The site on this target, a nitrate reductase from Pseudomonadota (possibly just one domain of it), posed a problem of mixed chemistry. A tyrosine and a tryptophan lay close to several aspartates and stretches of loop, so an antibody had to cover aromatic rings while accommodating negative charge and polar backbone.

The target sequence: MLGRVRKNPERLQAIERVTQWTRARFGLPKEAAISVAELACTLPGCAPLETVVMFWIAEQRHQFKVFKPVAEVVVDDLPYAWLKDALAVQEGVGWDCC

The starting antibody Fv: VH: QVQLQESGPGLVKPSETLSLTCTVSGFSIHEYHDHWVRQAPGKGLEWLGVILSSGRTAYNTPFTSRLTISVDTSKNQFSLKLSSVTAADTAVYYCARSNGESLEHWGQGTLVTVSS VL: EIVLTQSPDFQSVTPKEKVTITCRASQSIGDSLHWYQQKPDQSPKLLIKHGDELHSGIPSRFSGSGSGTDFTLTINSLEAEDAATYYCQQALSKPQTFGQGTKLEIK

Backbone model:
């Protein structure tokens, strides 16, 4: 187990906060799928940890990043509510850090 | 330290296209949104639109048909094109960058005069 | 569109006095109100975020208060360099809007 993912209440609480903030900011229903993940990045000039938030409206994936560990994300880091449609990910876009 | 600098022609003829570029320098680990704001002589500030690093945009409604904002991430630049200009488009044009809701970084501004 | 109305439009003030500028939103914007200073022939400069949060590098004589629809910018002990036009701004709704501005002059 390496003493890892089993015990991370601070990170789990932060994920829940960001999830709730995302739902509120973009007016998403209770059943909307929202995913919050931390990505490690080793590219030069990039934050070593970044937070990726994804949410789905119908089958359309929407996404934004905050270039901080999830525990450091604050509500003001979230995109403007009126940018919701601009957060739609175009077909074929993958998961890259930075 | 993020720095922004506007560039482009200061004089544009009526009915033509106003074209400006903002060059961004400095390093930041925060995701930014890049804006154009203008100020007619002696008047207040008017928000024109925003572009994300993805190239997605949102525009102030009166400008939707005439305004194009684009980004070139390889040059660390974003640009404004405003078509079919009239004297009413004479203003100081600012580029700005936000880290949240507020516009924390501003360019020096460039005056564009629309005149025959 | 959210209209921001500032008061007063213009004020002539004596150095070292306290100055209060107000901004009223046409609908509630929570704490999503930001203040900028613009000196003659300069670009705007962020002063206050989210109604009351002083931006980095801004002198402590500046402060902000309010939420909902009524917001106040206060300058304690005005200095000559504070002669400028002050704008409030909201970005809660598109389009982002600014108040019409309040011009302060020093007597």
């Amino acid at each position: 187990m390496l003493g890892r993912v089993r015990k991370n209440p601070e990170r789990l609480q932060a994920i829940e906060r960001v999830t709730q903030w995302t739902r509120a900011r973009f007016g998403l229903p209770k059943e909307a799928a929202i995913s919050v993940a931390e990505l490690a990045c080793t590219l030069p000039g990039c934050a070593p940890l970044e937070t990726v938030v994804m949410f789905w409206i119908a089958e359309q994936r929407h996404q934004f990043k905050v270039f901080k560990p999830v525990a450091e994300v604050v509500v003001d880091d979230l995109p403007y509510a009126w940018l919701k449609d601009a957060l739609a990910v175009q077909e074929g876009v993958g998961w890259d850090c930075c | 330290q993020v720095q922004l600098q506007e560039s482009g022609p200061g004089l544009v003829k009526p009915s033509e296209t106003l074209s400006l570029t903002c060059t961004v320098s400095g390093f930041s680990i925060h995701e930014y949104h890049d804006h154009w704001v203008r100020q007619a002589p002696g008047k207040g500030l008017e928000w024109l639109g925003v572009i994300l690093s993805s190239g997605r945009t949102a525009y102030n409604t009166p400008f939707t048909s005439r305004l194009t904002i684009s980004v070139d991430t390889s040059k660390n630049q974003f640009s404004l094109k405003l078509s079919s200009v009239t004297a009413a488009d004479t203003a100081v044009y600012y580029c700005a960058r936000s880290n949240g809701e507020s516009l924390e970084h501003w360019g020096q501004g460039t005056l564009v005069t629309v005149s025959s | 569109e959210i209209v921001l109305t500032q008061s007063p439009d213009f004020q002539s003030v004596t150095p070292k006095e306290k100055v209060t500028i107000t901004c009223r939103a046409s609908q509630s914007i929570g704490d999503s109100l930001h203040w900028y200073q613009q000196k003659p022939d300069q670009s705007p400069k962020l002063l206050i975020k989210h109604g009351d949060e002083l931006h980095s590098g801004i002198p402590s004589r500046f402060s902000g208060s309010g939420s909902g629809t009524d917001f106040t910018l206060t300058i304690n002990s005005l200095e000559a360099e504070d002669a400028a036009t002050y704008y409030c701004q909201q970005a809660l709704s598109k389009p982002q809007t600014f108040g019409q501005g309040t011009k302060l002059e020093i007597k």

Every structure and outcome here was predicted by computer, with binding judged from a model's assessment of the interface and never measured. Antibody residues are marked heavy or light and numbered sequentially along each chain; all others belong to the target. Each mutant was compared with its parent, the best design up to that point.

## Heavy E101Y + light K94M

Heavy Glu101, in CDR-H3, lay against target Tyr80 and hydrogen-bonded through its backbone to Asp76 and Tyr80, with its charge close to that of Asp76. Light Lys94, in CDR-L3, rested on target Trp82.

By the model, this mutant was far less likely to bind, and the starting design remained the parent. No reliable placement on the target emerged, so contacts could not show which replacement did the harm.

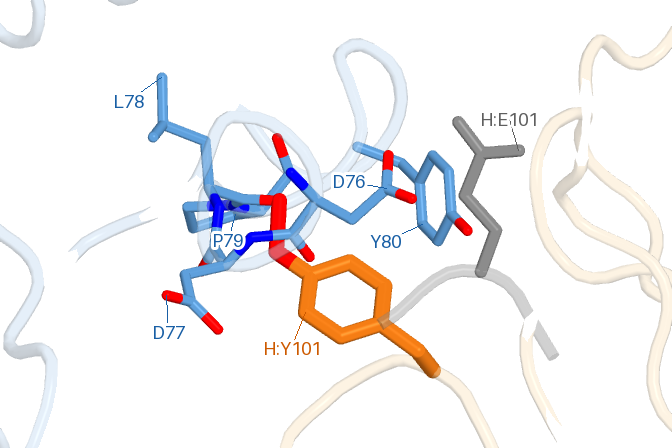
Heavy E101Y near target Asp76 and Tyr80, with the old side chain in gray, the new one in orange and target residues in blue. Dashes in these pictures mark polar contacts in a single prediction; the text follows the consensus of the predictions, so the two can differ.

## Heavy E31M + E101T

Heavy Glu31, in CDR-H1, touched target Phe67 and hydrogen-bonded to the backbone of Lys65. Heavy Glu101 still sat on Tyr80, near Asp76.

The model judged the pair far more likely to bind, and it became the parent. Heavy Met31 nestled against Cys46 and Phe67, while heavy Thr101 kept the packing and backbone bond with Tyr80. Heavy Ser28 gained a backbone-to-backbone bond with Gly45, heavy His30 reached Cys98 and heavy Arg56 settled against Ala88, although heavy Gly100 lost its bond to Tyr80. Methionine probably suited the nonpolar patch better than a carboxylate, and threonine likely eased repulsion from Asp76. Their contributions could not be separated, and removing that charge had not been enough in the previous mutant.

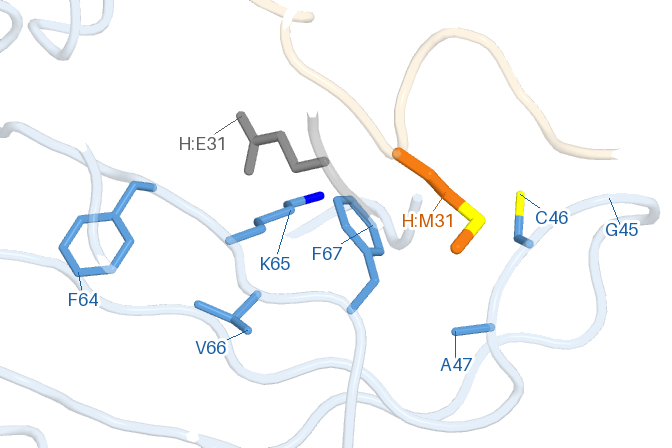
Heavy E31M beside target Cys46, Lys65 and Phe67.

## Heavy R56N + T101Q

Heavy Arg56, in CDR-H2, stretched over target Ala86 and Ala88 and hydrogen-bonded to the backbones of Asp85 and Ala88. Heavy Thr101 held Tyr80 by packing and a backbone bond.

Binding was predicted to be less likely, so the parent stayed. Heavy Asn56 touched only Ala86, bonding to its backbone, and heavy Gln101 met Tyr80 without the hydrogen bond. The bond from heavy Ser28 to Gly45 also disappeared. Asparagine's shorter reach and the lost backbone bonds may both have mattered.

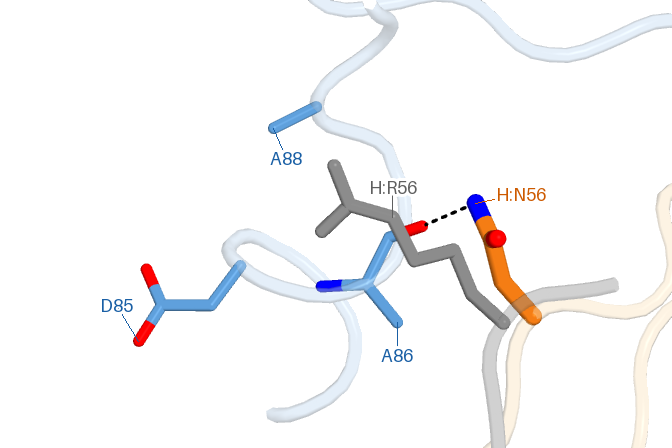
Heavy R56N with target Asp85, Ala86 and Ala88.

## Heavy R56W + T101K

The same positions changed again: heavy Arg56, along target Asp85 to Ala88, and heavy Thr101, on Tyr80.

This mutant was about as likely to bind as the parent, by the model, and was not kept. The antibody shifted, with heavy Trp56 spreading over Trp82, Leu83, Asp85 and Ala86. Heavy Lys101 stayed on Tyr80 and bonded to the backbones of Asp76 and Leu78, but approached the positive charge of target Arg25. Heavy Met31 left both its partners, so gains in one place plausibly offset losses in another.

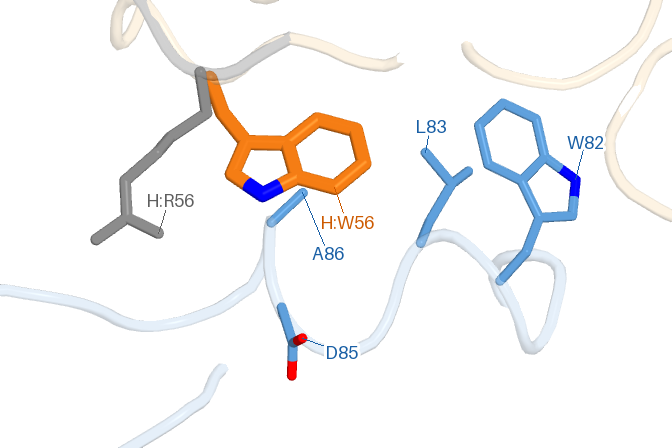
Heavy R56W near target Trp82, Leu83, Asp85 and Ala86, with the parent overlaid on the mutant's pose.

## Heavy V50Y + light L92V

Heavy Val50, in CDR-H2, pressed against target Trp82, whereas light Leu92, in CDR-L3, only grazed Tyr80 and Trp82.

The predicted likelihood of binding fell sharply, and both replacements were dropped. The model found no dependable arrangement of the complex. Tyrosine may have crowded the space around Trp82, but there were no contacts to confirm it.

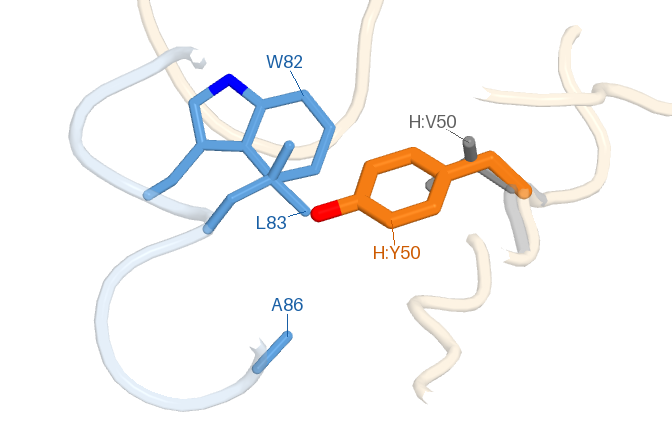
Heavy V50Y, overlaid on the parent's pose, beside target Trp82, Leu83 and Ala86.

## Heavy S54T + R56Q

Both replacements fell in CDR-H2, where heavy Ser54 brushed target Ala86 and heavy Arg56 bonded to the backbone at Asp85 and Ala88.

The model rated this mutant much less likely to bind, leaving the parent in place. Heavy Thr54 reached Val89, but heavy Gln56 kept only a contact with Ala86. Farther away, heavy Tyr32 met Phe67, while heavy Met31 lost Cys46 and heavy Ala58 lost Trp82. Like asparagine, glutamine covered less target than arginine, which may explain part of the decline.

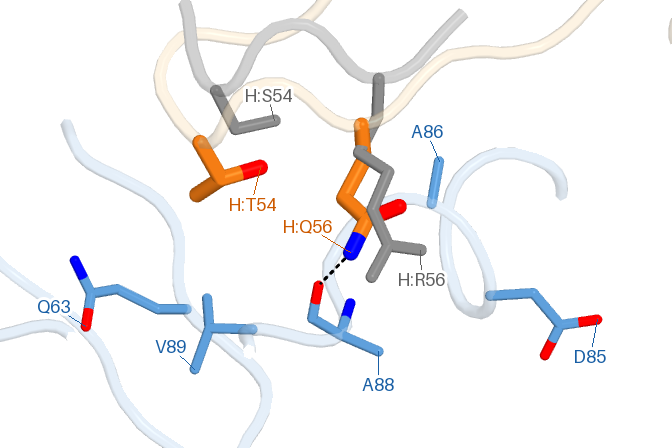
Heavy S54T + R56Q near target Ala86, Ala88 and Val89.

## Heavy A58V + G100P

Heavy Ala58, in CDR-H2, touched target Trp82. Heavy Gly100, in CDR-H3, made only glancing contact with Asp76, Asp77, Leu78 and Tyr80.

Together the replacements made the antibody more likely to bind, by the model, and this mutant became the parent. Heavy Val58 stayed on Trp82, and heavy Pro100 fitted against Asp77 and Pro79. Light His34 gained a hydrogen bond to Tyr80, heavy Phe27 met Gly45, and light Glu53 no longer lay near Asp76, though heavy Arg56 lost its bond to Asp85. Proline probably added surface and stiffened the loop, while valine may have filled the space beside Trp82 more fully. Neither was tested alone.

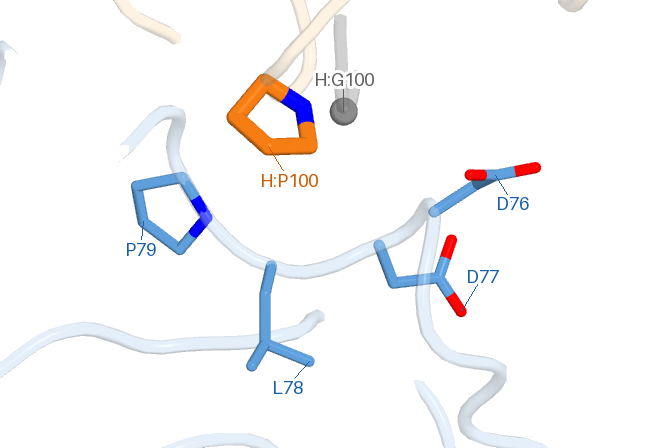
Heavy G100P alongside target Asp76 through Pro79.

## Heavy S28N + light Q96P

Heavy Ser28, in CDR-H1, shared a backbone hydrogen bond with target Gly45, and light Gln96, in CDR-L3, bordered Trp82.

The prediction hardly moved, so the parent was retained. Heavy Asn28 gave up the bond and only skimmed Cys98, while light Pro96 still met Trp82. Heavy Met31 lost Cys46 as heavy His33 gained Pro79, suggesting that these CDR-H1 contacts could be traded for others.

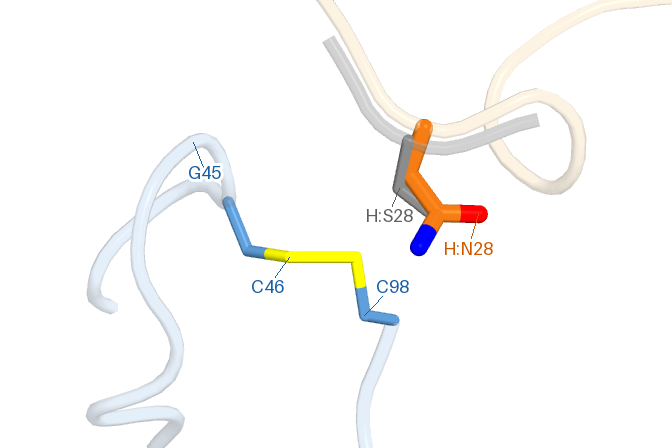
Heavy S28N near target Gly45, Cys46 and Cys98.

## Heavy S53D + light K94H

Heavy Ser53, in CDR-H2, had no lasting contact with the target, and light Lys94 lay on Trp82.

By the model, binding was about equally likely, and neither replacement was carried forward. Heavy Asp53 likewise found no steady partner, and light His94 took over the contact with Trp82. A histidine ring could apparently stand in for lysine there.

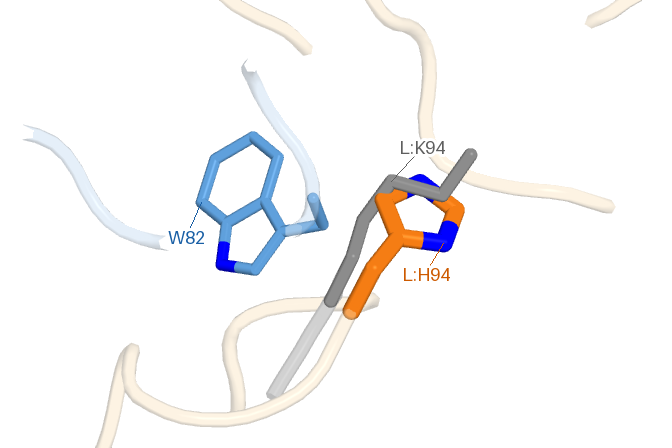
Light K94H beside target Trp82.

## Light S32A + A91M

Light Ser32, in CDR-L1, scarcely reached target Tyr80. Light Ala91, in CDR-L3, touched that ring and hydrogen-bonded through its backbone to Trp82.

The mutant came out roughly level with the parent in predicted binding and did not displace it. Light Ala32 and light Met91 both lay against Tyr80, and the bond to Trp82 survived. Heavy Thr101 gained hydrogen bonds to Asp76 and Tyr80, and heavy His33 met Pro79. The contacts did not explain why these additions brought no benefit.

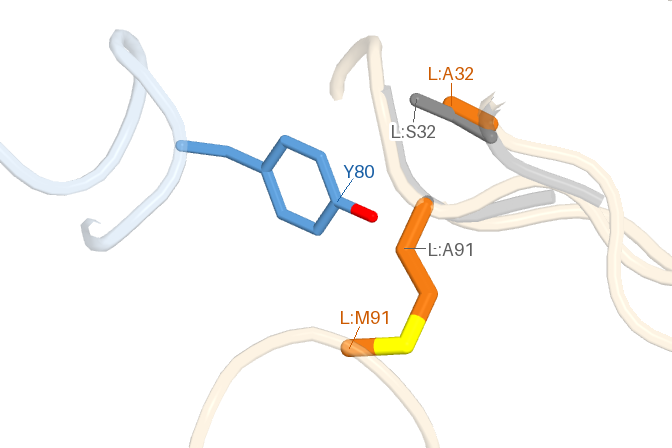
Light S32A + A91M around target Tyr80.

## Light A91I + Q96P

Light Ala91 bridged target Tyr80 and Trp82, and light Gln96 flanked Trp82.

Again the model found binding about as likely as before, and the parent stood. Light Ile91 and light Pro96 preserved those contacts. The heavy chain gained contacts with Tyr80 and Leu83 but lost others with Gly45, Cys46 and Pro79. Light position 91 may have tolerated larger side chains because its hydrogen bond came from the backbone.

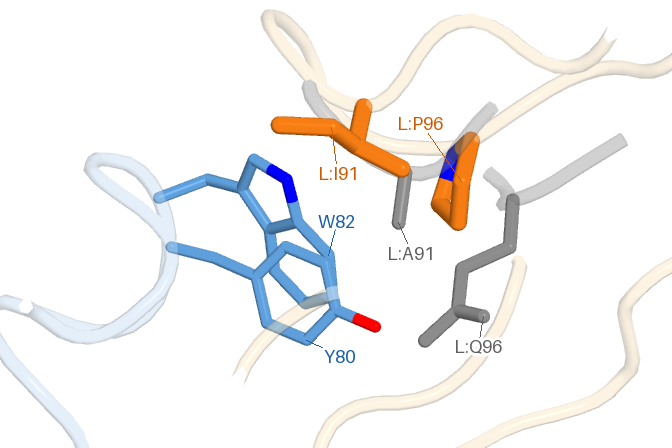
Light A91I + Q96P with target Tyr80 and Trp82.

## Light H50Y + K94L

Light His50, in CDR-L2, sat against target Asp76, and light Lys94 against Trp82.

This pair was far less likely to bind, according to the model, and was discarded. The complex could not be placed with confidence, leaving the cause open. Tyrosine may have been too bulky beside Asp76, but this was also the second steep drop involving a nonpolar replacement of light Lys94.

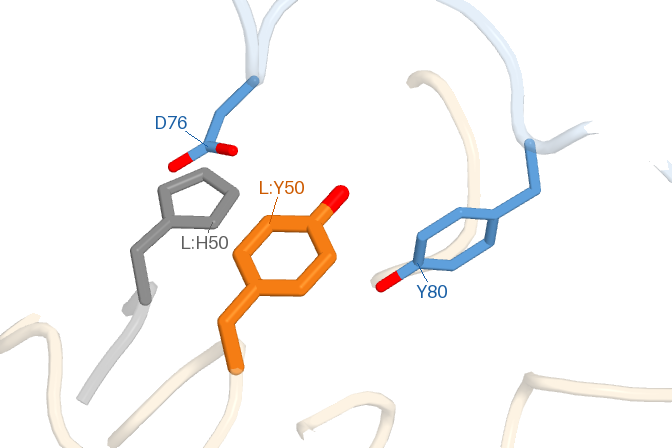
Light H50Y near target Asp76 and Tyr80.

## Heavy M31F + light Q96V

Heavy Met31 lay against target Cys46 and Phe67, while light Gln96 touched Trp82.

The model made this mutant less likely to bind, and the parent was kept. Light Val96 maintained the Trp82 contact, but heavy Phe31 lay on Gln63 and Lys65 instead. Heavy Phe27 took up Cys46 and Cys98, and heavy Tyr32 took up Phe67. The rearrangement suggested that a rigid ring fitted poorly where flexible methionine had been.

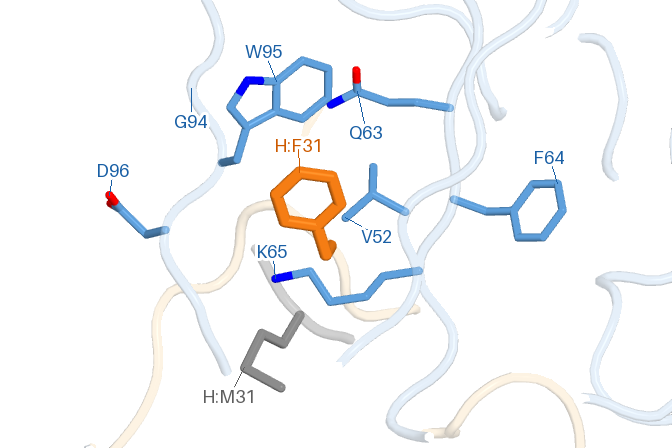
Heavy M31F near target Gln63 and Lys65, with the parent overlaid on the mutant's pose.

## Heavy M31F + L52K

Heavy Met31, on target Cys46 and Phe67, was next replaced along with heavy Leu52, a CDR-H2 residue resting on Ala86.

Binding became far less likely in the model, so the parent remained. No trustworthy pose was available to inspect. The drop exceeded that of the other phenylalanine mutant, perhaps because lysine brought a charge into a nonpolar contact.

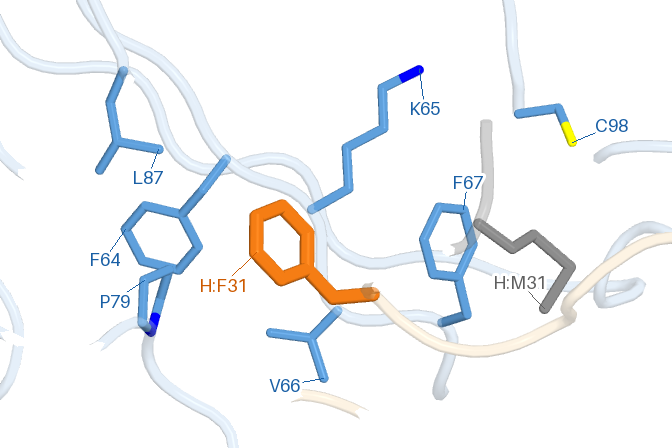
Heavy M31F, overlaid on the parent's pose, near target Lys65, Phe67 and Cys98.

## Heavy R56Y + light L92F

Heavy Arg56 covered target Ala86 and Ala88, and light Leu92 lay at the fringe of Tyr80 and Trp82.

The mutant was predicted to be much less likely to bind and was set aside. Heavy Tyr56 touched Asp85 and Ala86 but not Ala88, and light Phe92 bonded through its backbone to Trp82. Light His34 lost its bond to Tyr80, and heavy Met31 lost Cys46. Either new ring could have disturbed the wider fit.

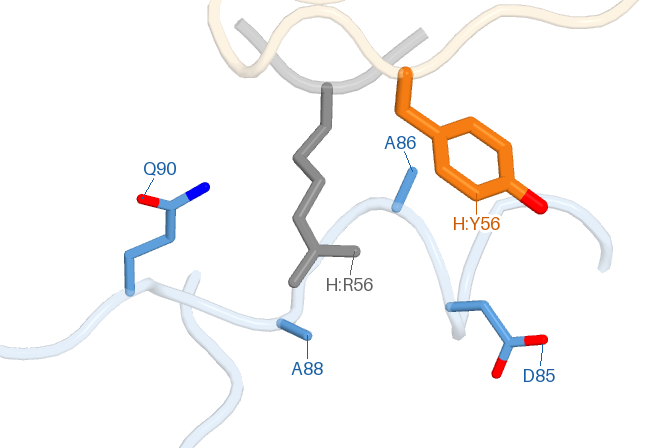
Heavy R56Y with target Asp85, Ala86 and Ala88.

## The resulting design and its lessons

The best design overall carried heavy E31M + A58V + G100P + E101T, with the light chain unchanged. By the model it was far more likely to bind than the starting antibody, and its interface was predicted with confidence.

Its sequence: VH: QVQLQESGPGLVKPSETLSLTCTVSGFSIHMYHDHWVRQAPGKGLEWLGVILSSGRTVYNTPFTSRLTISVDTSKNQFSLKLSSVTAADTAVYYCARSNPTSLEHWGQGTLVTVSS VL: EIVLTQSPDFQSVTPKEKVTITCRASQSIGDSLHWYQQKPDQSPKLLIKHGDELHSGIPSRFSGSGSGTDFTLTINSLEAEDAATYYCQQALSKPQTFGQGTKLEIK

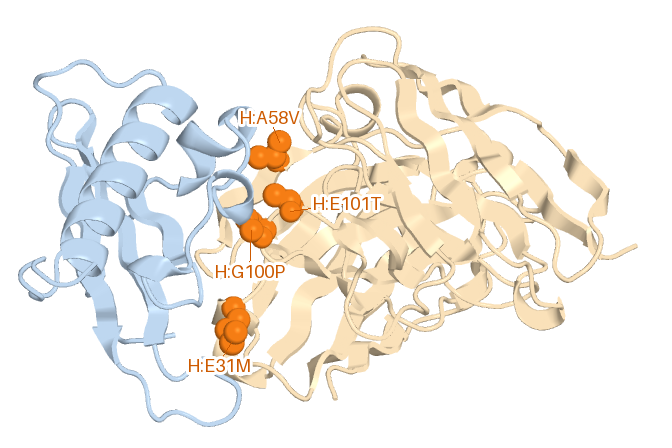
The whole final complex, with the target in pale blue, the antibody in pale orange and the side chains that differ from the start as orange spheres.

The predictions favored an antibody built around target Trp82 and Tyr80. Heavy Trp47, Val50 and Val58 surrounded the tryptophan together with light Lys94 and Gln96, while heavy Thr101, light His34 and light Ala91 held the tyrosine. The preferred side chains were compact and nonpolar at heavy 50 and 58, flexible and nonpolar at heavy 31, proline at heavy 100, and small and uncharged at heavy 101, near the target's aspartates. At heavy 56, nothing improved on arginine's long reach across Ala86 and Ala88, and only the mutant with tryptophan kept pace. Light 91 accepted larger nonpolar residues, light 94 histidine and light 96 proline, all without gain.

Because replacements always came in pairs, the warnings were less certain for any single position. The predictions argued against added aromatic bulk at heavy 31, 50 and 101 or light 50, and against a charge at heavy 52. They also disfavored amides or tyrosine at heavy 56, methionine or leucine at light 94, and valine or phenylalanine in place of light Leu92.